The target, a glutathione S-transferase from a fabid plant: MAKNDVKLLGAWPSTFVLRVRIALNVKSVEYEFLQETMEPKSELLLKSNPVHKKIPVLLHNDKPISESLIIVEYIDEAWASGPSILPSGPYERAVARFWAAYIDEKWFPAMKGIAAALVLLEDAFQKISKGKSFFGGDHIGYLDVALGGE

The starting design, a 72-residue minibinder: SNGMTVKEQRQYMLDNIPKVKTKKDYLKLYRQMERLYKQLDKKGDFANQARVIALADMLHENAGIDTGEFYQ

A model of the two together, with the target as the first chain:
């Protein structure tokens, strides 16, 4: 195929859309970003993903692909010459897919509250540490130990 | 932006989320977040884009907006 027409139906405040943007950027793929709204949903979105009517949707040569992780795998396969996103072996691919499913089913619902807390903790850390590397200043303190393993 | 760093802009947004009471307040802050997100996109700064998305999630939660039926 001499041309790749790539459009991404999305909205900027979605981590699922960001997954797709990162994958396209890893592969150095040029694309048009088509901003969608919750209301009204565009005719193009309803046509492209009639089952769930959700974003992201990748339109590759006008063929729609839905579901952010499915889109990432599609990008990895369709632009195989770029840096690999998934591992090559069937076992390693299965393990990667297992953890991706775990993230969507278990991690993201829990982390949505944790992401907000991390923004607030970054704010609190700056105020408590006064710009130093640790909550207790120059030395590891109780809060640094509680956050350890990062 | 007015000479503010990305971190200072994120802090301003964080401080202003609890002050959002009307649809007009929501739209003003949402557009500021969107502008920062687009600047970060041009730079390929995905880590800060994710942080701005977290702020948008907090804004939506504060406004009682459920986005779960829209994203996958």
């Amino acid at each position: 195929m001499a041309k790749n027409d790539v459009k991404l139906l999305g909205a900027w405040p979605s981590t699922f859309v960001l997954r797709v943007r990162i994958a396209l950027n890893v592969k150095s793929v040029e694309y048009e970003f088509l901003q969608e709204t919750m209301e009204p949903k565009s005719e193009l979105l309803l046509k492209s993903n009639p089952v769930h009517k959700k974003i992201p949707v990748l339109l590759h040569n006008d063929k729609p692909i839905s579901e952010s992780l499915i889109i990432v795998e599609y990008i990895d396969e369709a632009w195989a010459s770029g840096p690999s996103i998934l591992p090559s072996g069937p076992y390693e691919r299965a393990v990667a897919r297992f953890w991706a499913a775990y993230i969507d089913e278990k991690w993201f619902p829990a982390m949505k509250g944790i992401a907000a807390a991390l923004v607030l903790l970054e704010d609190a850390f700056q105020k408590i540490s006064k710009g130093k590397s640790f909550f207790g200043g120059d030395h590891i303190g109780y809060l640094d130990v509680a956050l350890g393993g990062e | 932006s007015n000479g503010m760093t990305v971190k200072e802009q994120r802090q301003y947004m964080l401080d202003n989320i609890p002050k959002v009471k009307t649809k007009k307040d929501y739209l003003k802050l949402y557009r500021q977040m969107e502008r920062l997100y687009k600047q970060l996109d041009k730079k390929g700064d995905f880590a800060n884009q994710a942080r701005v998305i977290a702020l948008a999630d907090m804004l939506h939660e504060n406004a009682g907006i459920d986005t779960g039926e829209f994203y996958q």

The site had two adjoining parts. The binder's second and third helices lay over target Trp12, Pro13, Leu18 and Arg21, while its C-terminal tail ran past target Met38 and Lys54 and formed backbone hydrogen bonds with Ile55. Its first helix reached target Val119 and Asp123. All structures and binding effects described here are computed estimates, and none has been tested experimentally.

The first design combined L14F and G68S. Binder Leu14 had rested against target Val119 and Asp123, and Gly68 had made a backbone hydrogen bond to target Lys54. Predicted affinity increased, and this became the running best. Ser68 kept the bond, while Phe14 had no consistent target contact, so the contacts did not explain the gain.

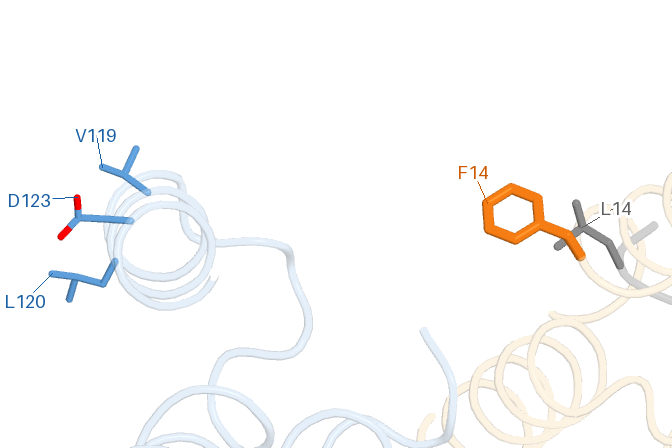
L14F near target Val119, Leu120 and Asp123, with the old side chain gray, the new one orange and target residues blue. The close-ups each come from a single predicted structure, whose polar contacts are dashed; the discussion ignores those that don't recur across predictions.

E34D and D41G altered the second helix, where Glu34 lay against target Trp12 and Asp41 formed a salt bridge with target Arg21. Predicted affinity decreased sharply, and no reliable binding pose emerged. Aspartate and glycine both favor helices less than glutamate or alanine, so the pair may have unsettled this helix.

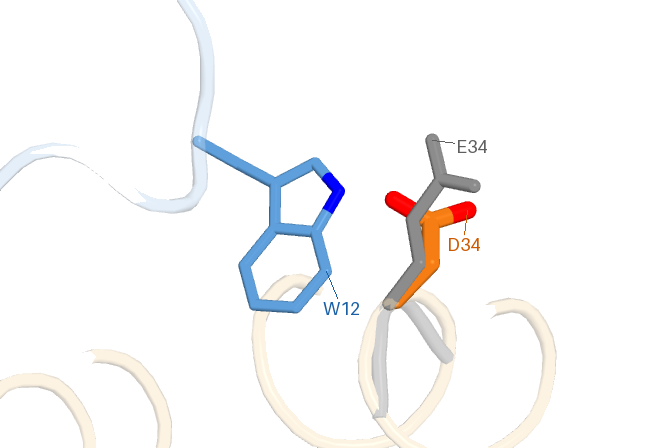
E34D beside target Trp12, with the variant laid onto the earlier pose.

Next came M33F and E69K. Binder Met33 had contacted target Trp12, and Glu69 had grazed target Lys41, Lys53 and Lys54. The result was a decrease in predicted affinity. Phe33 still met Trp12 and Lys69 made a backbone hydrogen bond to Lys41, but binder Phe70 lost its contact with that lysine. Placing a positive charge among target lysines was a plausible cost, though not separable from M33F.

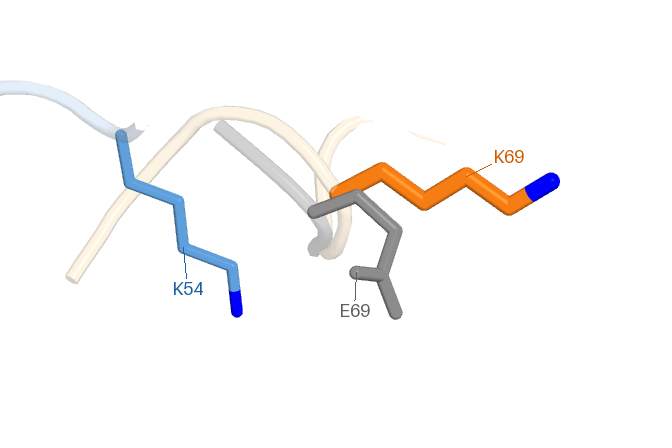
E69K near target Lys54, with the old binder laid onto the new pose.

D41S and I53T replaced the binder's salt-bridge partner for target Arg21 and an isoleucine that covered target Pro13, Ser14, Thr15 and Leu18. Predicted affinity was essentially unchanged, and neither was kept. Ser41 only brushed Arg21, and Thr53 retained just Pro13. That proline gained contacts with binder Tyr30 and Ala56 while losing Tyr71, which may have compensated overall. The salt bridge appeared dispensable here.

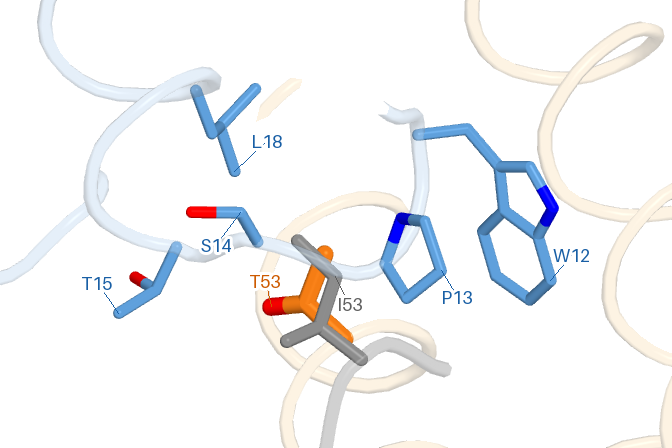
I53T among target Trp12, Pro13, Ser14, Thr15 and Leu18.

Another design paired Y37L with Q49M. Binder Tyr37 had lain against target Trp12 and hydrogen-bonded to Arg21, while Gln49 had touched target Leu18. Predicted affinity increased, and both were carried forward. Leu37 contacted Trp12 and Pro13, and Met49 spanned Trp12 and Leu18. Binder Tyr30 moved from Trp12 to Pro13, Lys38 met Trp12 as Met33 left it, and Glu34 hydrogen-bonded to target Gln35. Nonpolar side chains probably suited this hydrophobic patch.

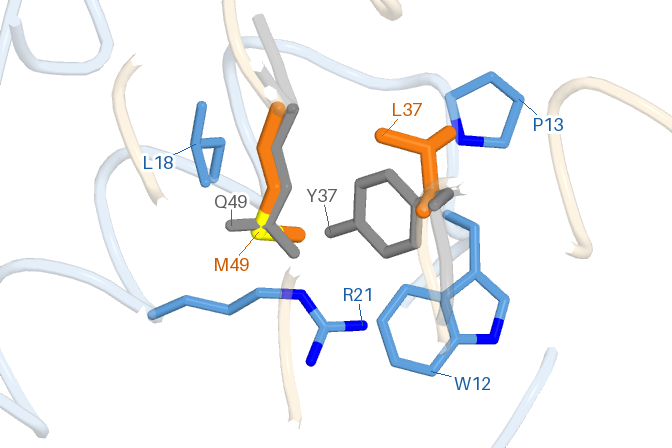
Y37L and Q49M around target Trp12, Pro13, Leu18 and Arg21.

D25Q came with the reversion S68G. Binder Asp25 had no regular target contact, and Ser68 bonded to target Lys54 through its backbone. Predicted affinity held level, so the running best stood. Gln25 stayed clear of the target and Gly68 made the same bond, suggesting that the serine side chain contributed little.

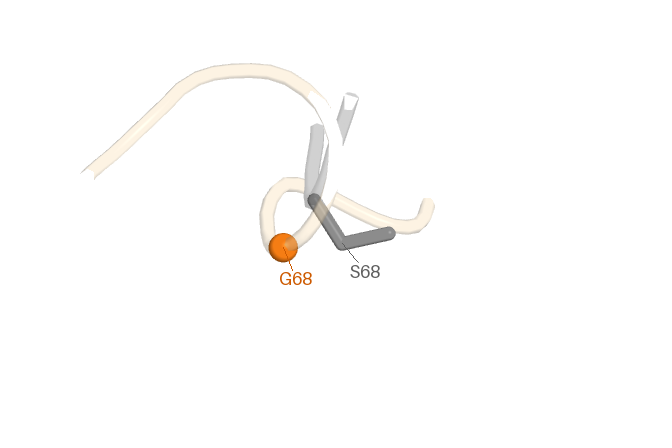
S68G, with no target residue close enough to be drawn.

I53Y and Y71F involved both parts of the site. Binder Ile53 had covered target Pro13 through Thr15 and Leu18, and Tyr71 had contacted target Ser14, Phe16 and Ile55. There was a large decrease in predicted affinity, and the complex could not be modeled with confidence. Since the smaller threonine had been tolerated at 53, tyrosine may have been too bulky, although losing the hydroxyl at 71 could also have mattered.

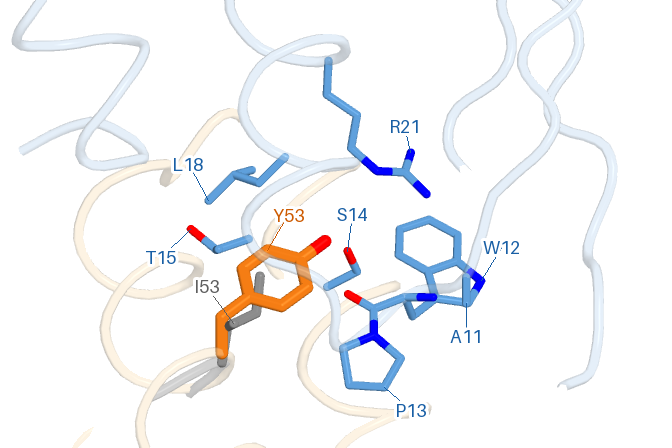
I53Y near target Trp12, Pro13, Thr15 and Leu18, with the variant laid onto the earlier pose.

In the design with E34P and M58Y, the outgoing glutamate had touched target Trp12 and hydrogen-bonded to Gln35, while the methionine by then had no lasting target contact. Predicted affinity decreased steeply, leaving no dependable pose. Proline lacks the backbone NH that a helix needs, making it the likelier cause, though M58Y was not tested alone.

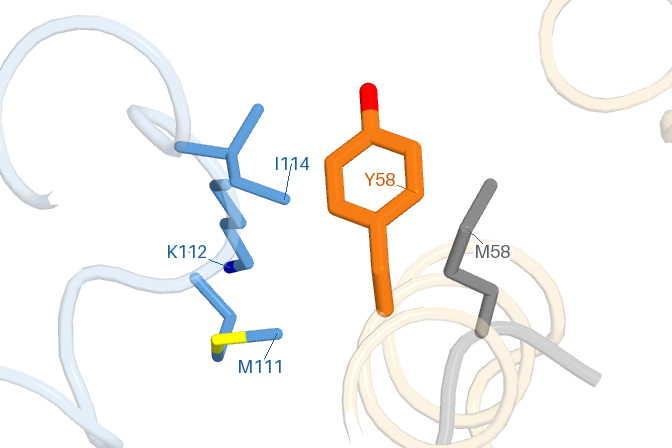
M58Y near target Met111, Lys112 and Ile114.

F46V and F70R exchanged two binder phenylalanines. Phe46 had rested on target Ile22 and Asn25, and Phe70 on target Glu36, Thr37, Met38 and Ile55. Predicted affinity decreased. Val46 scarcely reached Ile22. Arg70 hydrogen-bonded to the backbone of Thr37 and Met38 and kept the main-chain bond with Ile55, but packed only against Met38. The new polar bonds probably could not repay the packing lost at the two positions.

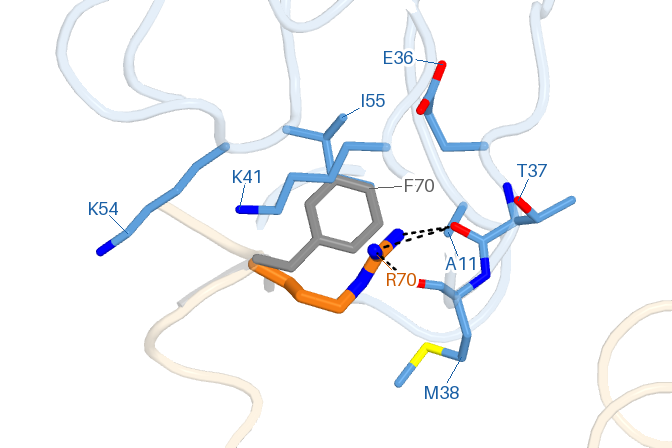
F70R among target Glu36, Thr37, Met38, Lys41 and Ile55.

F70R was also tried with K38L, replacing the same ring along with a binder lysine that lay against target Trp12. This time the decrease in predicted affinity was large. Leu38 still met Trp12, and Arg70 contacted target Met38 and Ile55 while bonding to the backbone of Glu36 and Thr37. Binder Ile65 lost Met38, hinting at a loosened tail, but the contacts did not fully account for the size of the drop.

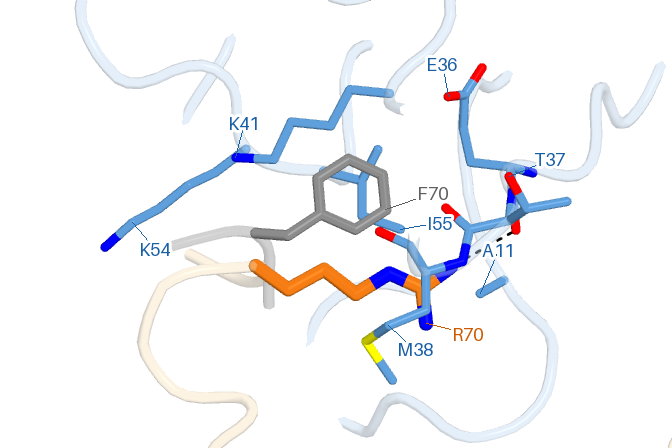
F70R, from the design with K38L, beside target Glu36, Thr37, Met38 and Ile55.

F46Q and F70L again replaced the rings lying on target Ile22 and Asn25 and between target Met38 and Ile55. Predicted affinity decreased greatly. Gln46 made no stable contact, and Leu70 packed only on Met38, though its backbone bond persisted. The pose shifted, with binder Met49 leaving target Leu18 and Ile53 leaving Ser14. The two rings may together have held the binder in register.

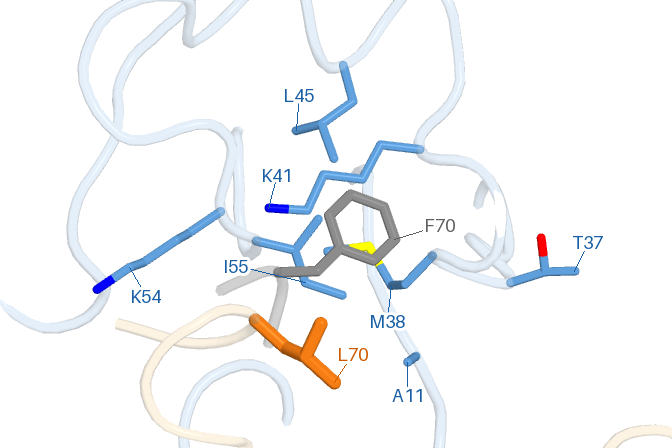
F70L near target Thr37, Met38, Lys41 and Ile55.

E61Y and F70M changed a binder glutamate that just reached target Lys112 and the ring against target Glu36, Thr37, Met38 and Ile55. A decrease in predicted affinity followed. Tyr61 contacted target Ala115, and Met70 kept all of the phenylalanine's partners, so lost contacts were not the explanation. A rigid, flat ring may fit better than flexible methionine, or E61Y may have carried its own cost.

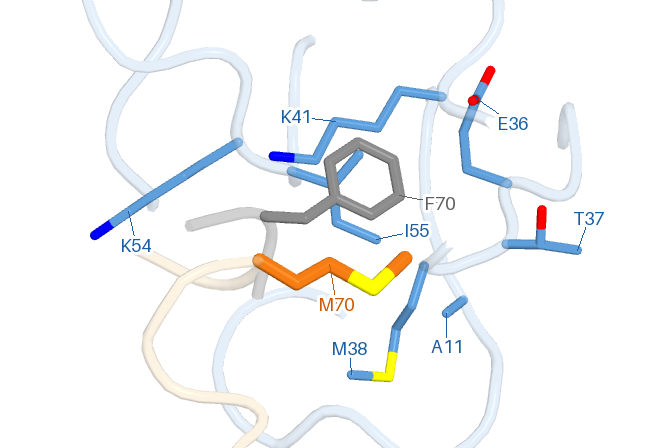
F70M among target Glu36, Thr37, Met38 and Ile55.

The reversion L37Y was combined with R51K. Binder Leu37 had contacted target Trp12 and Pro13, and Arg51 had skimmed target Glu150. Predicted affinity stayed about the same, and the running best was retained. Tyr37 regained its hydrogen bond to target Arg21, binder Tyr30 and Met33 returned to Trp12 as Lys38 and Asp41 left it, and Lys51 made no consistent contact. Either arrangement seemed workable, which pointed to Met49 as the source of the earlier gain without proving it.

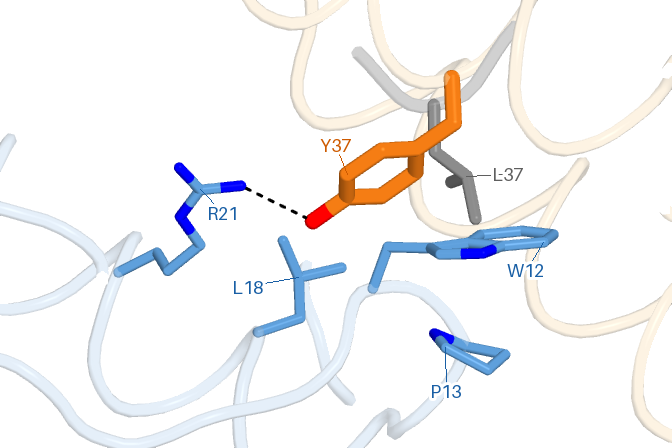
L37Y near target Trp12, Pro13, Leu18 and Arg21.

K38E and Q72R followed. Binder Lys38 had lain on target Trp12. The terminal Gln72 had hydrogen-bonded to target Asn49 and Glu67, touched Lys54, and made backbone bonds with Ile55 and Ser68. Predicted affinity showed no clear change, and neither was adopted. Glu38 still met Trp12. Arg72 kept the backbone bonds, touched target His52 and formed a salt bridge with Glu67, but lost Asn49 and sat close to the positive Lys54, effects that may have canceled.

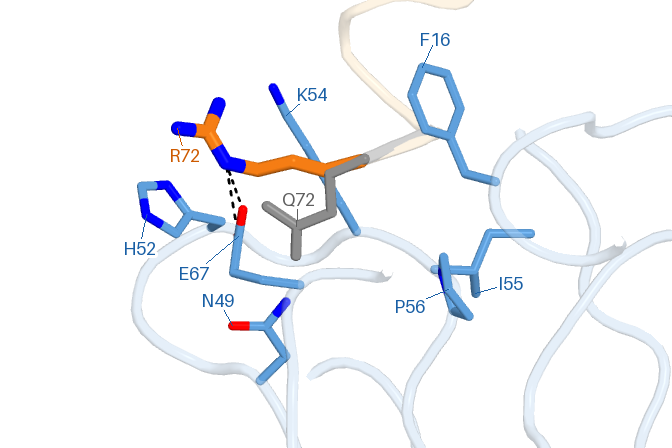
Q72R among target Asn49, His52, Lys54, Ile55 and Glu67.

K24R and H60F changed two binder residues that had no persistent target contact in the running best. Predicted affinity increased, making this the new running best. Arg24 remained away from the target, whereas Phe60 settled against target Pro13. Aromatic rings pack well on proline, so H60F was the likelier contributor, although it was not isolated.

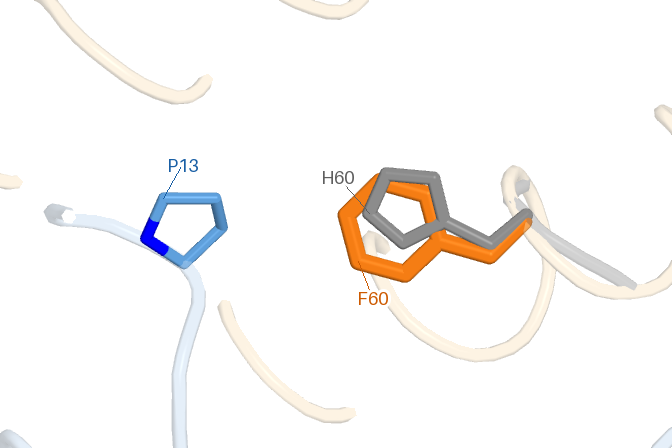
H60F beside target Pro13, with the old binder laid onto the new pose.

F46G and Q72S removed the ring on target Ile22 and Asn25 and shortened a glutamine that hydrogen-bonded to target Asn49, His52 and Glu67. Predicted affinity decreased substantially. Gly46 had no steady partner, and Ser72 kept Glu67 and the backbone bonds but lost Asn49, His52 and Lys54. The pose moved, separating binder Met49 from target Leu18 and Ile65 from target Met38. Weakening both ends of the interface probably let the binder slip.

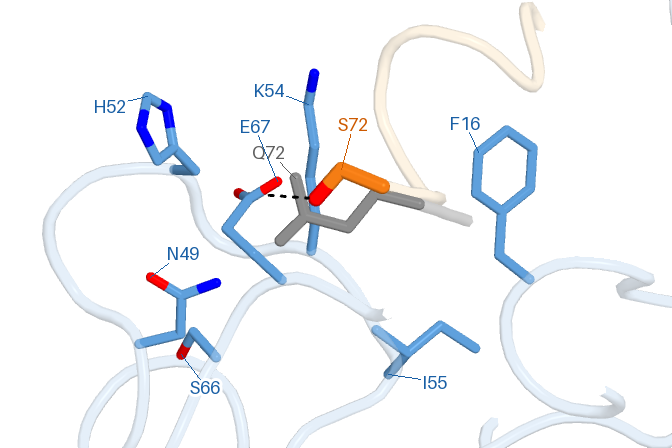
Q72S near target Asn49, His52, Lys54, Ile55 and Glu67.

The best design overall carried L14F, K24R, Y37L, Q49M, H60F and G68S. Its modeled interface was confident, with a large increase in predicted affinity over the start.

Its sequence was: SNGMTVKEQRQYMFDNIPKVKTKRDYLKLYRQMERLLKQLDKKGDFANMARVIALADMLFENAGIDTSEFYQ

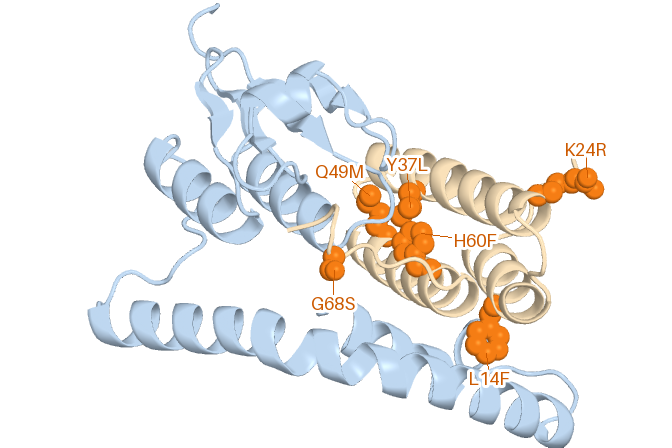
The final complex, with the target pale blue, the binder pale orange and side chains that differ from the start as orange spheres.

The predictions favored nonpolar cover for target Trp12, Pro13 and Leu18, supplied by leucine or tyrosine at binder position 37, methionine at 49, a compact branched residue at 53 and phenylalanine at 60. They also favored Phe46 against target Ile22 and Asn25, and a tail bonded through its backbone to target Ile55 and Ser68. In that tail, Phe70 lay between target Met38 and Ile55, Tyr71 met target Phe16, and a long polar residue at 72 reached target Glu67. The salt bridge to target Arg21 and the charge at binder position 38 seemed less important.

Because substitutions came in pairs, the warnings are inferences. The predictions argued against replacing Phe46 or Phe70, putting a bulky ring at 53, shortening 72, bringing positive charge to 69, and introducing proline or glycine where the binder's helices meet the target.